# Shaping a minibinder against a NUDIX hydrolase

The target is a NUDIX hydrolase, a member of an enzyme family known for cleaving nucleoside diphosphate derivatives.

Target sequence: MHKQPSLAADCVVFDPAGRLLLIRRKNPPFRGQYALPGGFVDYGERMEEAALRELREETGIEGRIVRLIGVYSRPDRDPRGHCVSAAYLIEAGSHKAVAGDDAAEAEFVSNFRAEKLAFDHDEIVADALAQRDGPKSA

The starting design is a helical minibinder of 79 residues: GLEKILEALEKIFIKNGYPPEMARKFAEMVVKEVMEEVKEEGITGEKEILKKFEEQLELAFKDVDQDILRDLREWFRNQ

The site consists mostly of two target loops, K26 to R31 and D76 to G81, each offering proline rings, exposed backbone and an arginine. Target K3 and the strand residues S6 and F40 complete it.

All structures and binding effects described here come from computation, and none has been measured. Each candidate is built from and compared with the template, the best design up to that point. Replacements are always in the binder.

## Helices 2 and 3 across the target loops

We begin with L59→Q and K62→T, and the predicted call is reduced binding. In helix 3, binder L59 rests against target N27 and P28, while binder K62 only grazes that asparagine. The candidate cannot be placed reliably, so its contacts are unknown. Losing a nonpolar surface beside a proline may matter, but the two replacements cannot be separated. Neither is kept.

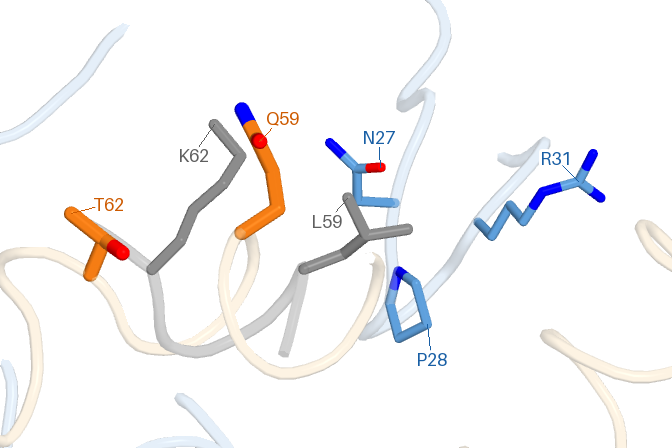
L59→Q and K62→T near target N27, P28 and R31, with old side chains gray, new ones orange and target residues blue. Each close-up shows one of several predicted models, with close polar atoms joined by dashes; the description keeps to bonds found in a majority of the models.

Think of M22→Q with E33→L as a large downgrade to predicted binding. In helix 2, binder M22 touches target P75, and binder E33 lies against target P29 while hydrogen bonding to the backbone of target F30. Leucine's side chain cannot make that bond, a possible cause, although the model gives no dependable pose to inspect. The template stands.

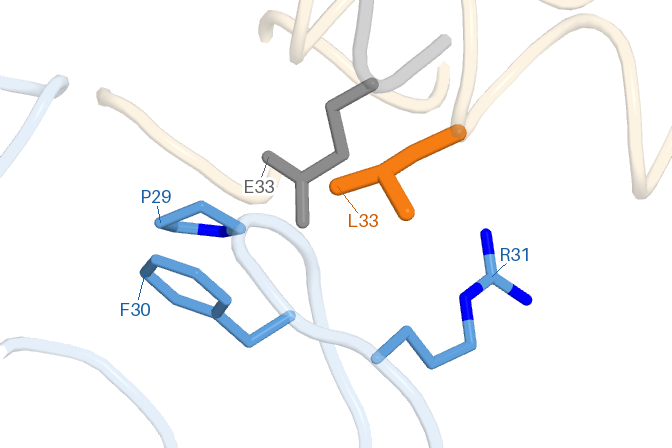
E33→L beside target P29, F30 and R31.

With Y18→L and E37→I in place, the binder is predicted to outbind the template. Binder Y18, in a loop, contacts target K3 and G81 and bonds to the target R80 backbone; leucine only brushes target P79 to G81. In helix 2, binder I37 replaces a salt bridge to target R31 with packing.

The pose also shifts. Binder K25 and F26 leave target D76, while binder M22, F26 and M29 gain target P79, R80 and P29, respectively. The new seating may outweigh the lost polar bonds, though neither replacement can claim the credit alone. Both carry forward.

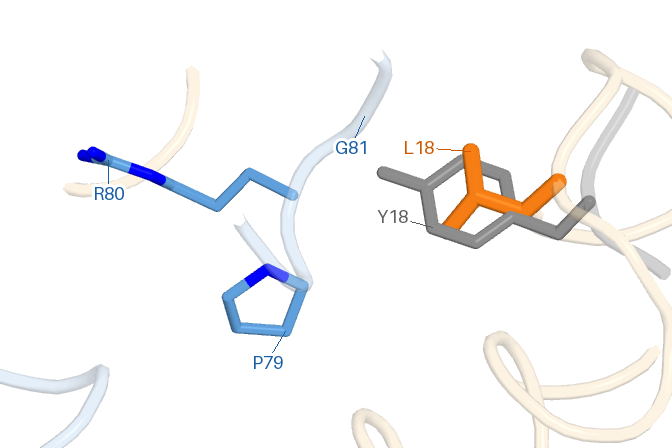
Y18→L near target P79, R80 and G81, with the old binder laid onto the new pose.

With F26→L and Q56→E, the model suggests that the binder holds the target better. At binder position 26, in helix 2, leucine keeps the ring's contacts with target P79 and R80 but gives up P29. In helix 3, binder E56 retains a hydrogen bond to target N27 and adds contact with P28. Binder E33 also gains packing against target P29, and the binder A60 backbone bonds to target R80, perhaps reflecting a closer fit. Both replacements enter the template.

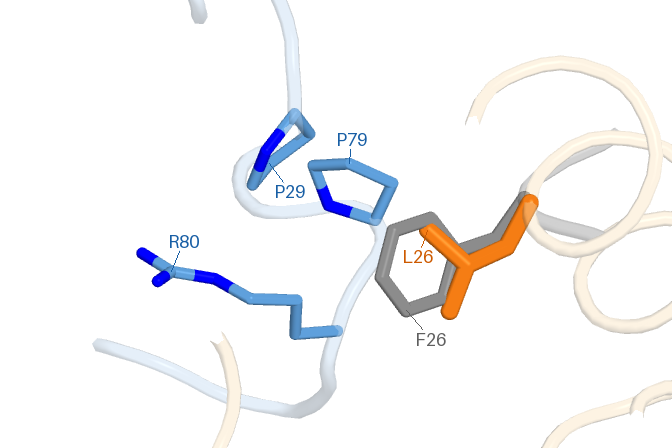
F26→L among target P29, P79 and R80.

The candidate with N16→T and M22→I has sharply diminished predicted binding. In helix 1, binder position 16 exchanges a backbone hydrogen bond to target K3 for simple packing, and binder position 22 moves from target D76 and P79 to P75. In the shifted pose, binder K25 regains its salt bridge to target D76, but binder L18 and L26 lose their hold on that loop. This reseating may explain the cost, and the pair is dropped.

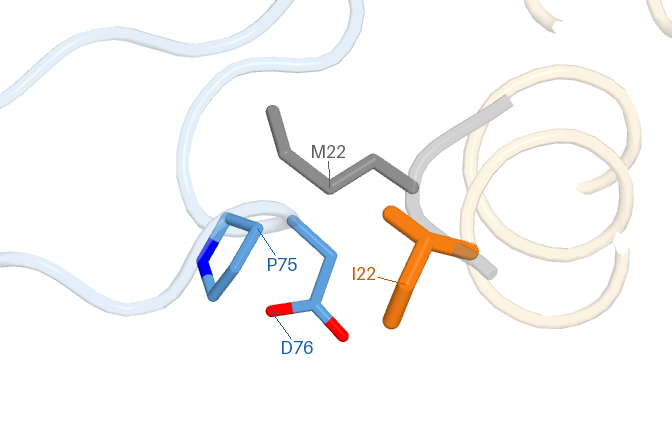
M22→I near target P75 and D76, with the old binder laid onto the new pose.

## Facing the target's N27 to R31 stretch

Next we look at E33→K, and the prediction is much weaker binding. Binder E33 nestles against target P28 through R31 and hydrogen bonds to the backbone of target F30 and R31. A carboxylate accepts bonds from backbone NH groups; lysine cannot, and it brings positive charge near an arginine. That probably explains why no convincing pose emerges. Glutamate stays.

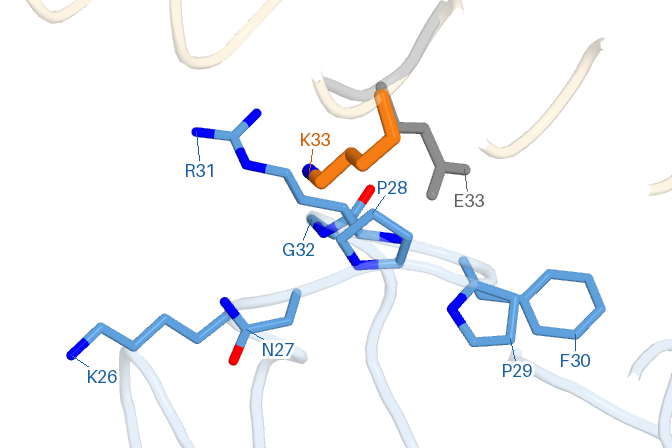
E33→K beside target K26 through G32, with the variant laid onto the earlier design's pose.

Think of E56→Q as roughly neutral for predicted binding. Either side chain hydrogen bonds to target N27, with packing moving from target P28 to N27, so the charge seems dispensable. Because this undoes half of the earlier F26→L and Q56→E pair at no clear cost, it points to F26→L as the main source of that gain. The template keeps E56.

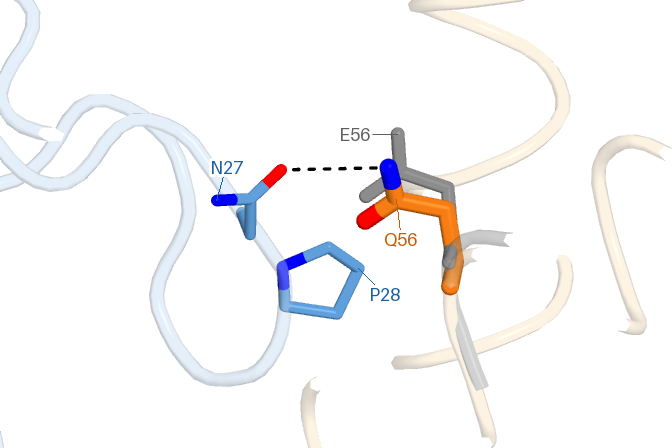
E56→Q next to target N27 and P28.

With M29→V and L59→P in place, the binder is expected to fall far short of the template. Binder M29 reaches from helix 2 to target P29 and F30, whereas binder L59 now only skims target N27. The candidate's placement is uncertain. Valine may be too short, and proline, lacking a backbone NH, may disrupt helix 3. Both are discarded.

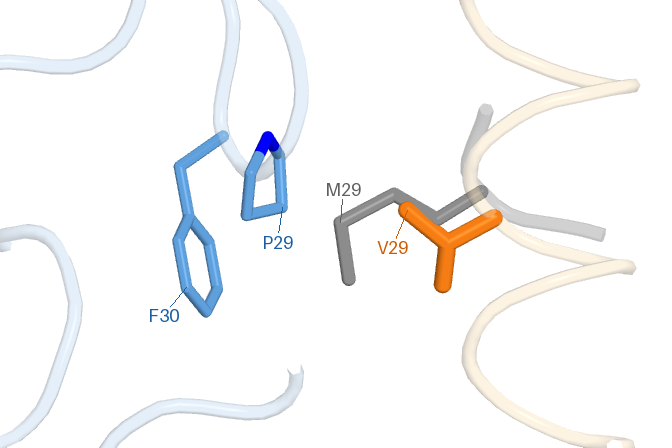
M29→V facing target P29 and F30.

## Around target P79 and R80

With M22→Q alone, the binder plausibly binds better, according to the prediction. Glutamine preserves methionine's contacts with target D76 and P79 and adds a hydrogen bond to the P79 backbone. Similar reach with a polar tip seems to suit this loop, and the replacement joins the template. The result also casts suspicion on E33→L in the earlier pairing, although the template has changed since then.

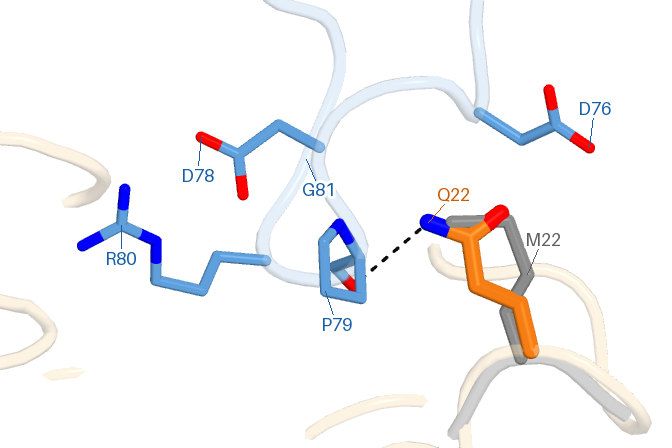
M22→Q beside target D76 and D78 through G81.

For A60→L, computed binding is greatly diminished. Binder A60, in helix 3, hydrogen bonds through its backbone to target R80; leucine instead presses against target P28, P29 and R80. New contacts appear elsewhere, including a salt bridge from binder E56 to target R31, but binder L26 loses target R80 and binder M29 loses target P29 and F30. The added bulk probably wedges these apart, so alanine remains.

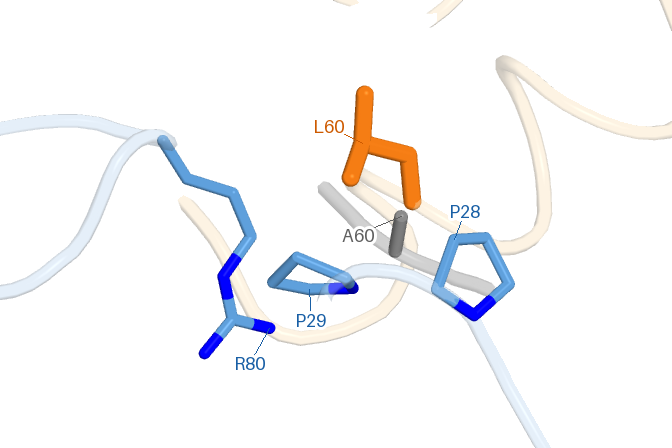
A60→L among target P28, P29 and R80.

Turning to L26→I, the predicted call is essentially unchanged binding. Both isomers sit against target P79 and R80, suggesting that this spot tolerates either branching pattern. Binder Q22 picks up a hydrogen bond to the target D78 backbone without evident benefit. The template retains leucine.

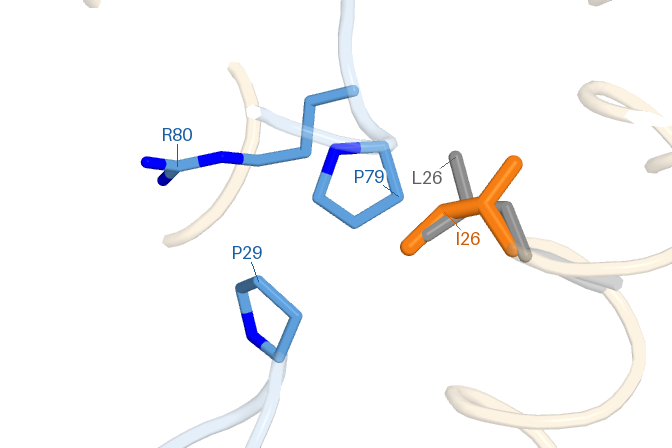
L26→I near target P29, P79 and R80.

Think of A60→Q as a steep downgrade in modelled binding. No trustworthy pose results, so the fate of the backbone bond to target R80 is unknown. Since polar glutamine and nonpolar leucine both fare badly here, size is the likelier problem. The template is unchanged.

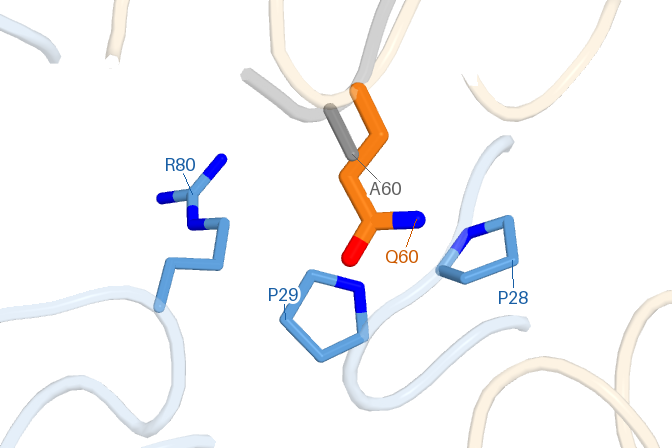
A60→Q beside target P28, P29 and R80.

## Target N27, R31 and the backbone between them

With E40→M and E56→L in place, the binder is predicted to underperform the template. Binder E40, in helix 2, forms a salt bridge with target R31, which methionine hardly contacts. Binder L56 loses the hydrogen bond to target N27 and only grazes N27 and P28. Either lost polar interaction could account for the decline, and neither replacement is adopted.

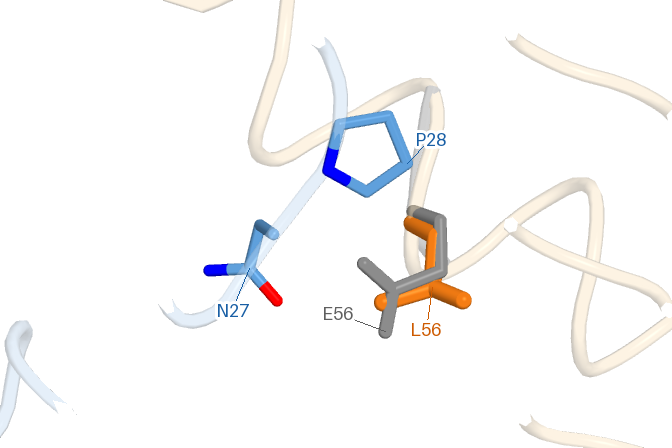
E56→L next to target N27 and P28.

With E33→K and E56→Y, the model suggests far poorer binding. The template's two glutamates bond to the target F30 and R31 backbone and to target N27, respectively, while the candidate has no reliable pose. Lysine alone already produces a large drop, so this says little about tyrosine. Both glutamates stay.

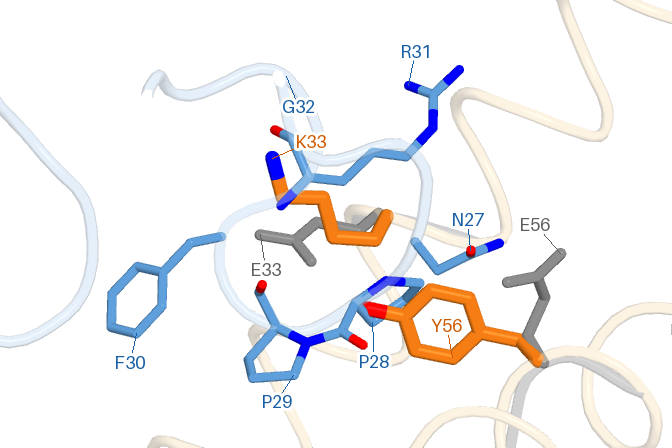
E33→K and E56→Y near target N27 through G32, with the variant laid onto the earlier design's pose.

The candidate with L18→F and E33→D has diminished predicted binding. Binder F18 touches target R80, as leucine does. Binder D33 keeps the backbone hydrogen bonds but no longer packs against target P29 and F30. Elsewhere, binder Q22 loses its bond to target P79, and binder L26 loses target R80. Aspartate's shorter reach may pull the interface out of register, though phenylalanine could contribute. The pair is set aside.

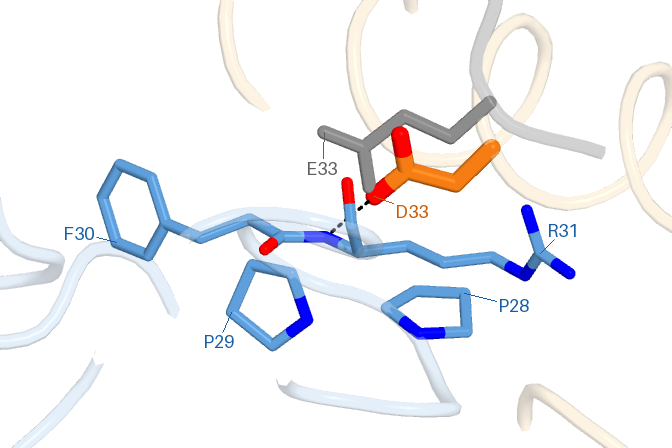
E33→D against target P28, P29, F30 and R31.

## From the target's strands to its loops

We now look at A60→Q with V64→Y, and the predicted call is strongly reduced binding. Binder V64, in a loop, contacts target F40 and R80. Tyrosine adds target S6 and G81, plus hydrogen bonds to the backbone of target G81 and H82. Binder Q60 keeps its backbone bond and touches target P28, which binder E56 loses. These richer contacts do not explain the drop, but A60→Q is costly by itself and is the likely cause. Neither is retained.

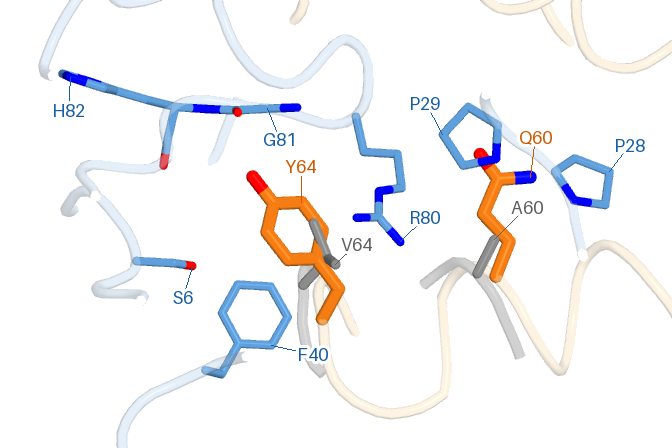
V64→Y and A60→Q with target S6, P28, F40, R80, G81 and H82.

Think of L18→F with L26→H as a major downgrade to expected binding. The pose shifts, and binder position 18 moves from target R80 to K3 and G81. Binder H26 also leaves target R80, bonding instead to the backbone of target P75, D78, P79 and G81. Binder K25 and M29 gain target D76, but binder N16 and Q22 lose their hydrogen bonds and binder M29 leaves target P29. The new bonds seem not to repay the displacement, and the template stands.

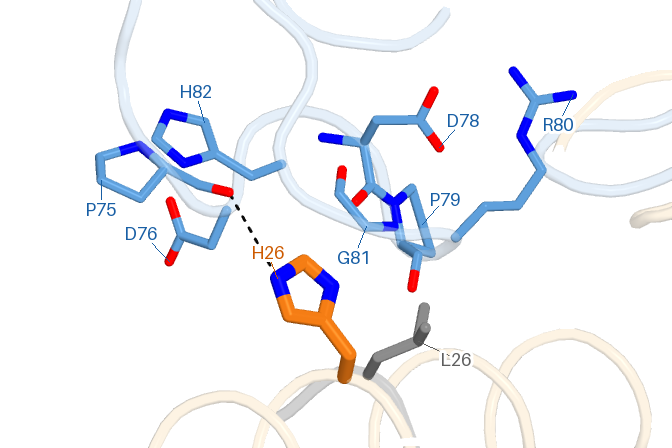
L26→H near target P75, D76 and D78 through H82, with the old binder laid onto the new pose.

With E36→D in place, the binder is predicted to roughly match the template. Binder E36, in helix 2, makes a salt bridge to target R31, which the shorter aspartate scarcely reaches. The bridge may be expendable because binder E40 pairs with the same arginine. The template keeps E36.

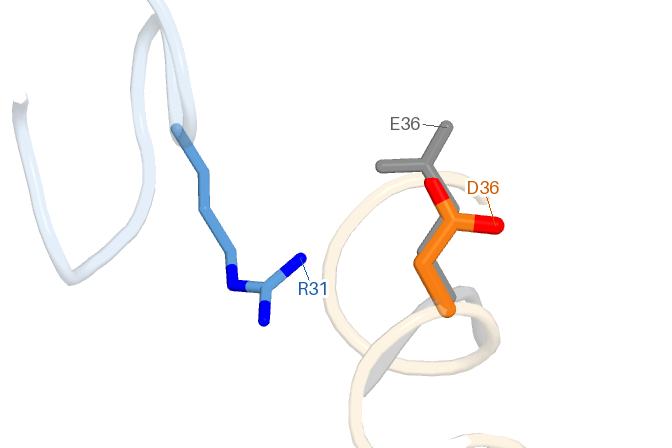
E36→D beside target R31.

## The interface as a whole

The best design of the series carries Y18→L, M22→Q, F26→L, E37→I and Q56→E. Its predicted binding is far better than the starting design's, and its interface is modelled with confidence.

Final sequence: GLEKILEALEKIFIKNGLPPEQARKLAEMVVKEVMEIVKEEGITGEKEILKKFEEELELAFKDVDQDILRDLREWFRNQ

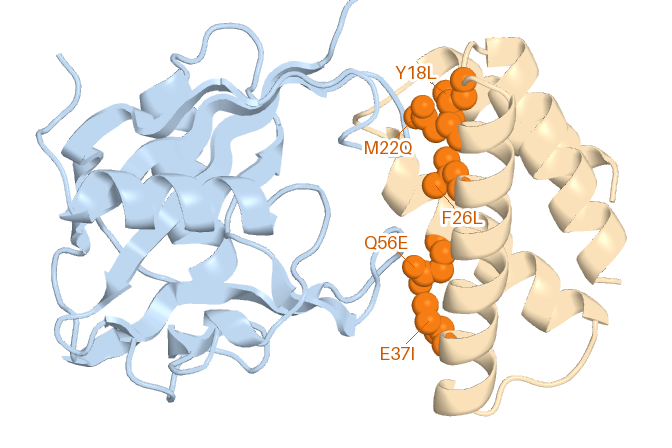
The whole final complex, with the target pale blue, the binder pale orange and side chains that differ from the start as orange spheres.

Along the target's N27 to R31 stretch, the predictions favor glutamate at binder position 33, where it both packs against the loop and accepts its backbone hydrogen bonds. Binder position 56 can be glutamate or glutamine, either of which bonds to target N27. Binder M29, I37 and E40 supply packing and a salt bridge, though their separate contributions are untested.

Around target P79 and R80, the predictions favor glutamine at binder position 22, leucine or isoleucine at 26, and a small residue, alanine, at 60. Binder L18, F61 and V64 add nonpolar contact with that arginine, while binder N16 and D65 engage target K3.

The predictions argue most clearly against lysine at binder position 33 and bulk at 60. Paired replacements also advise caution with a nonpolar or shortened residue at 33, proline in helix 3, and stripping the polar groups from 40 and 56. Extra contacts at one spot tend not to help predicted binding when they cost the binder its fit across both loops.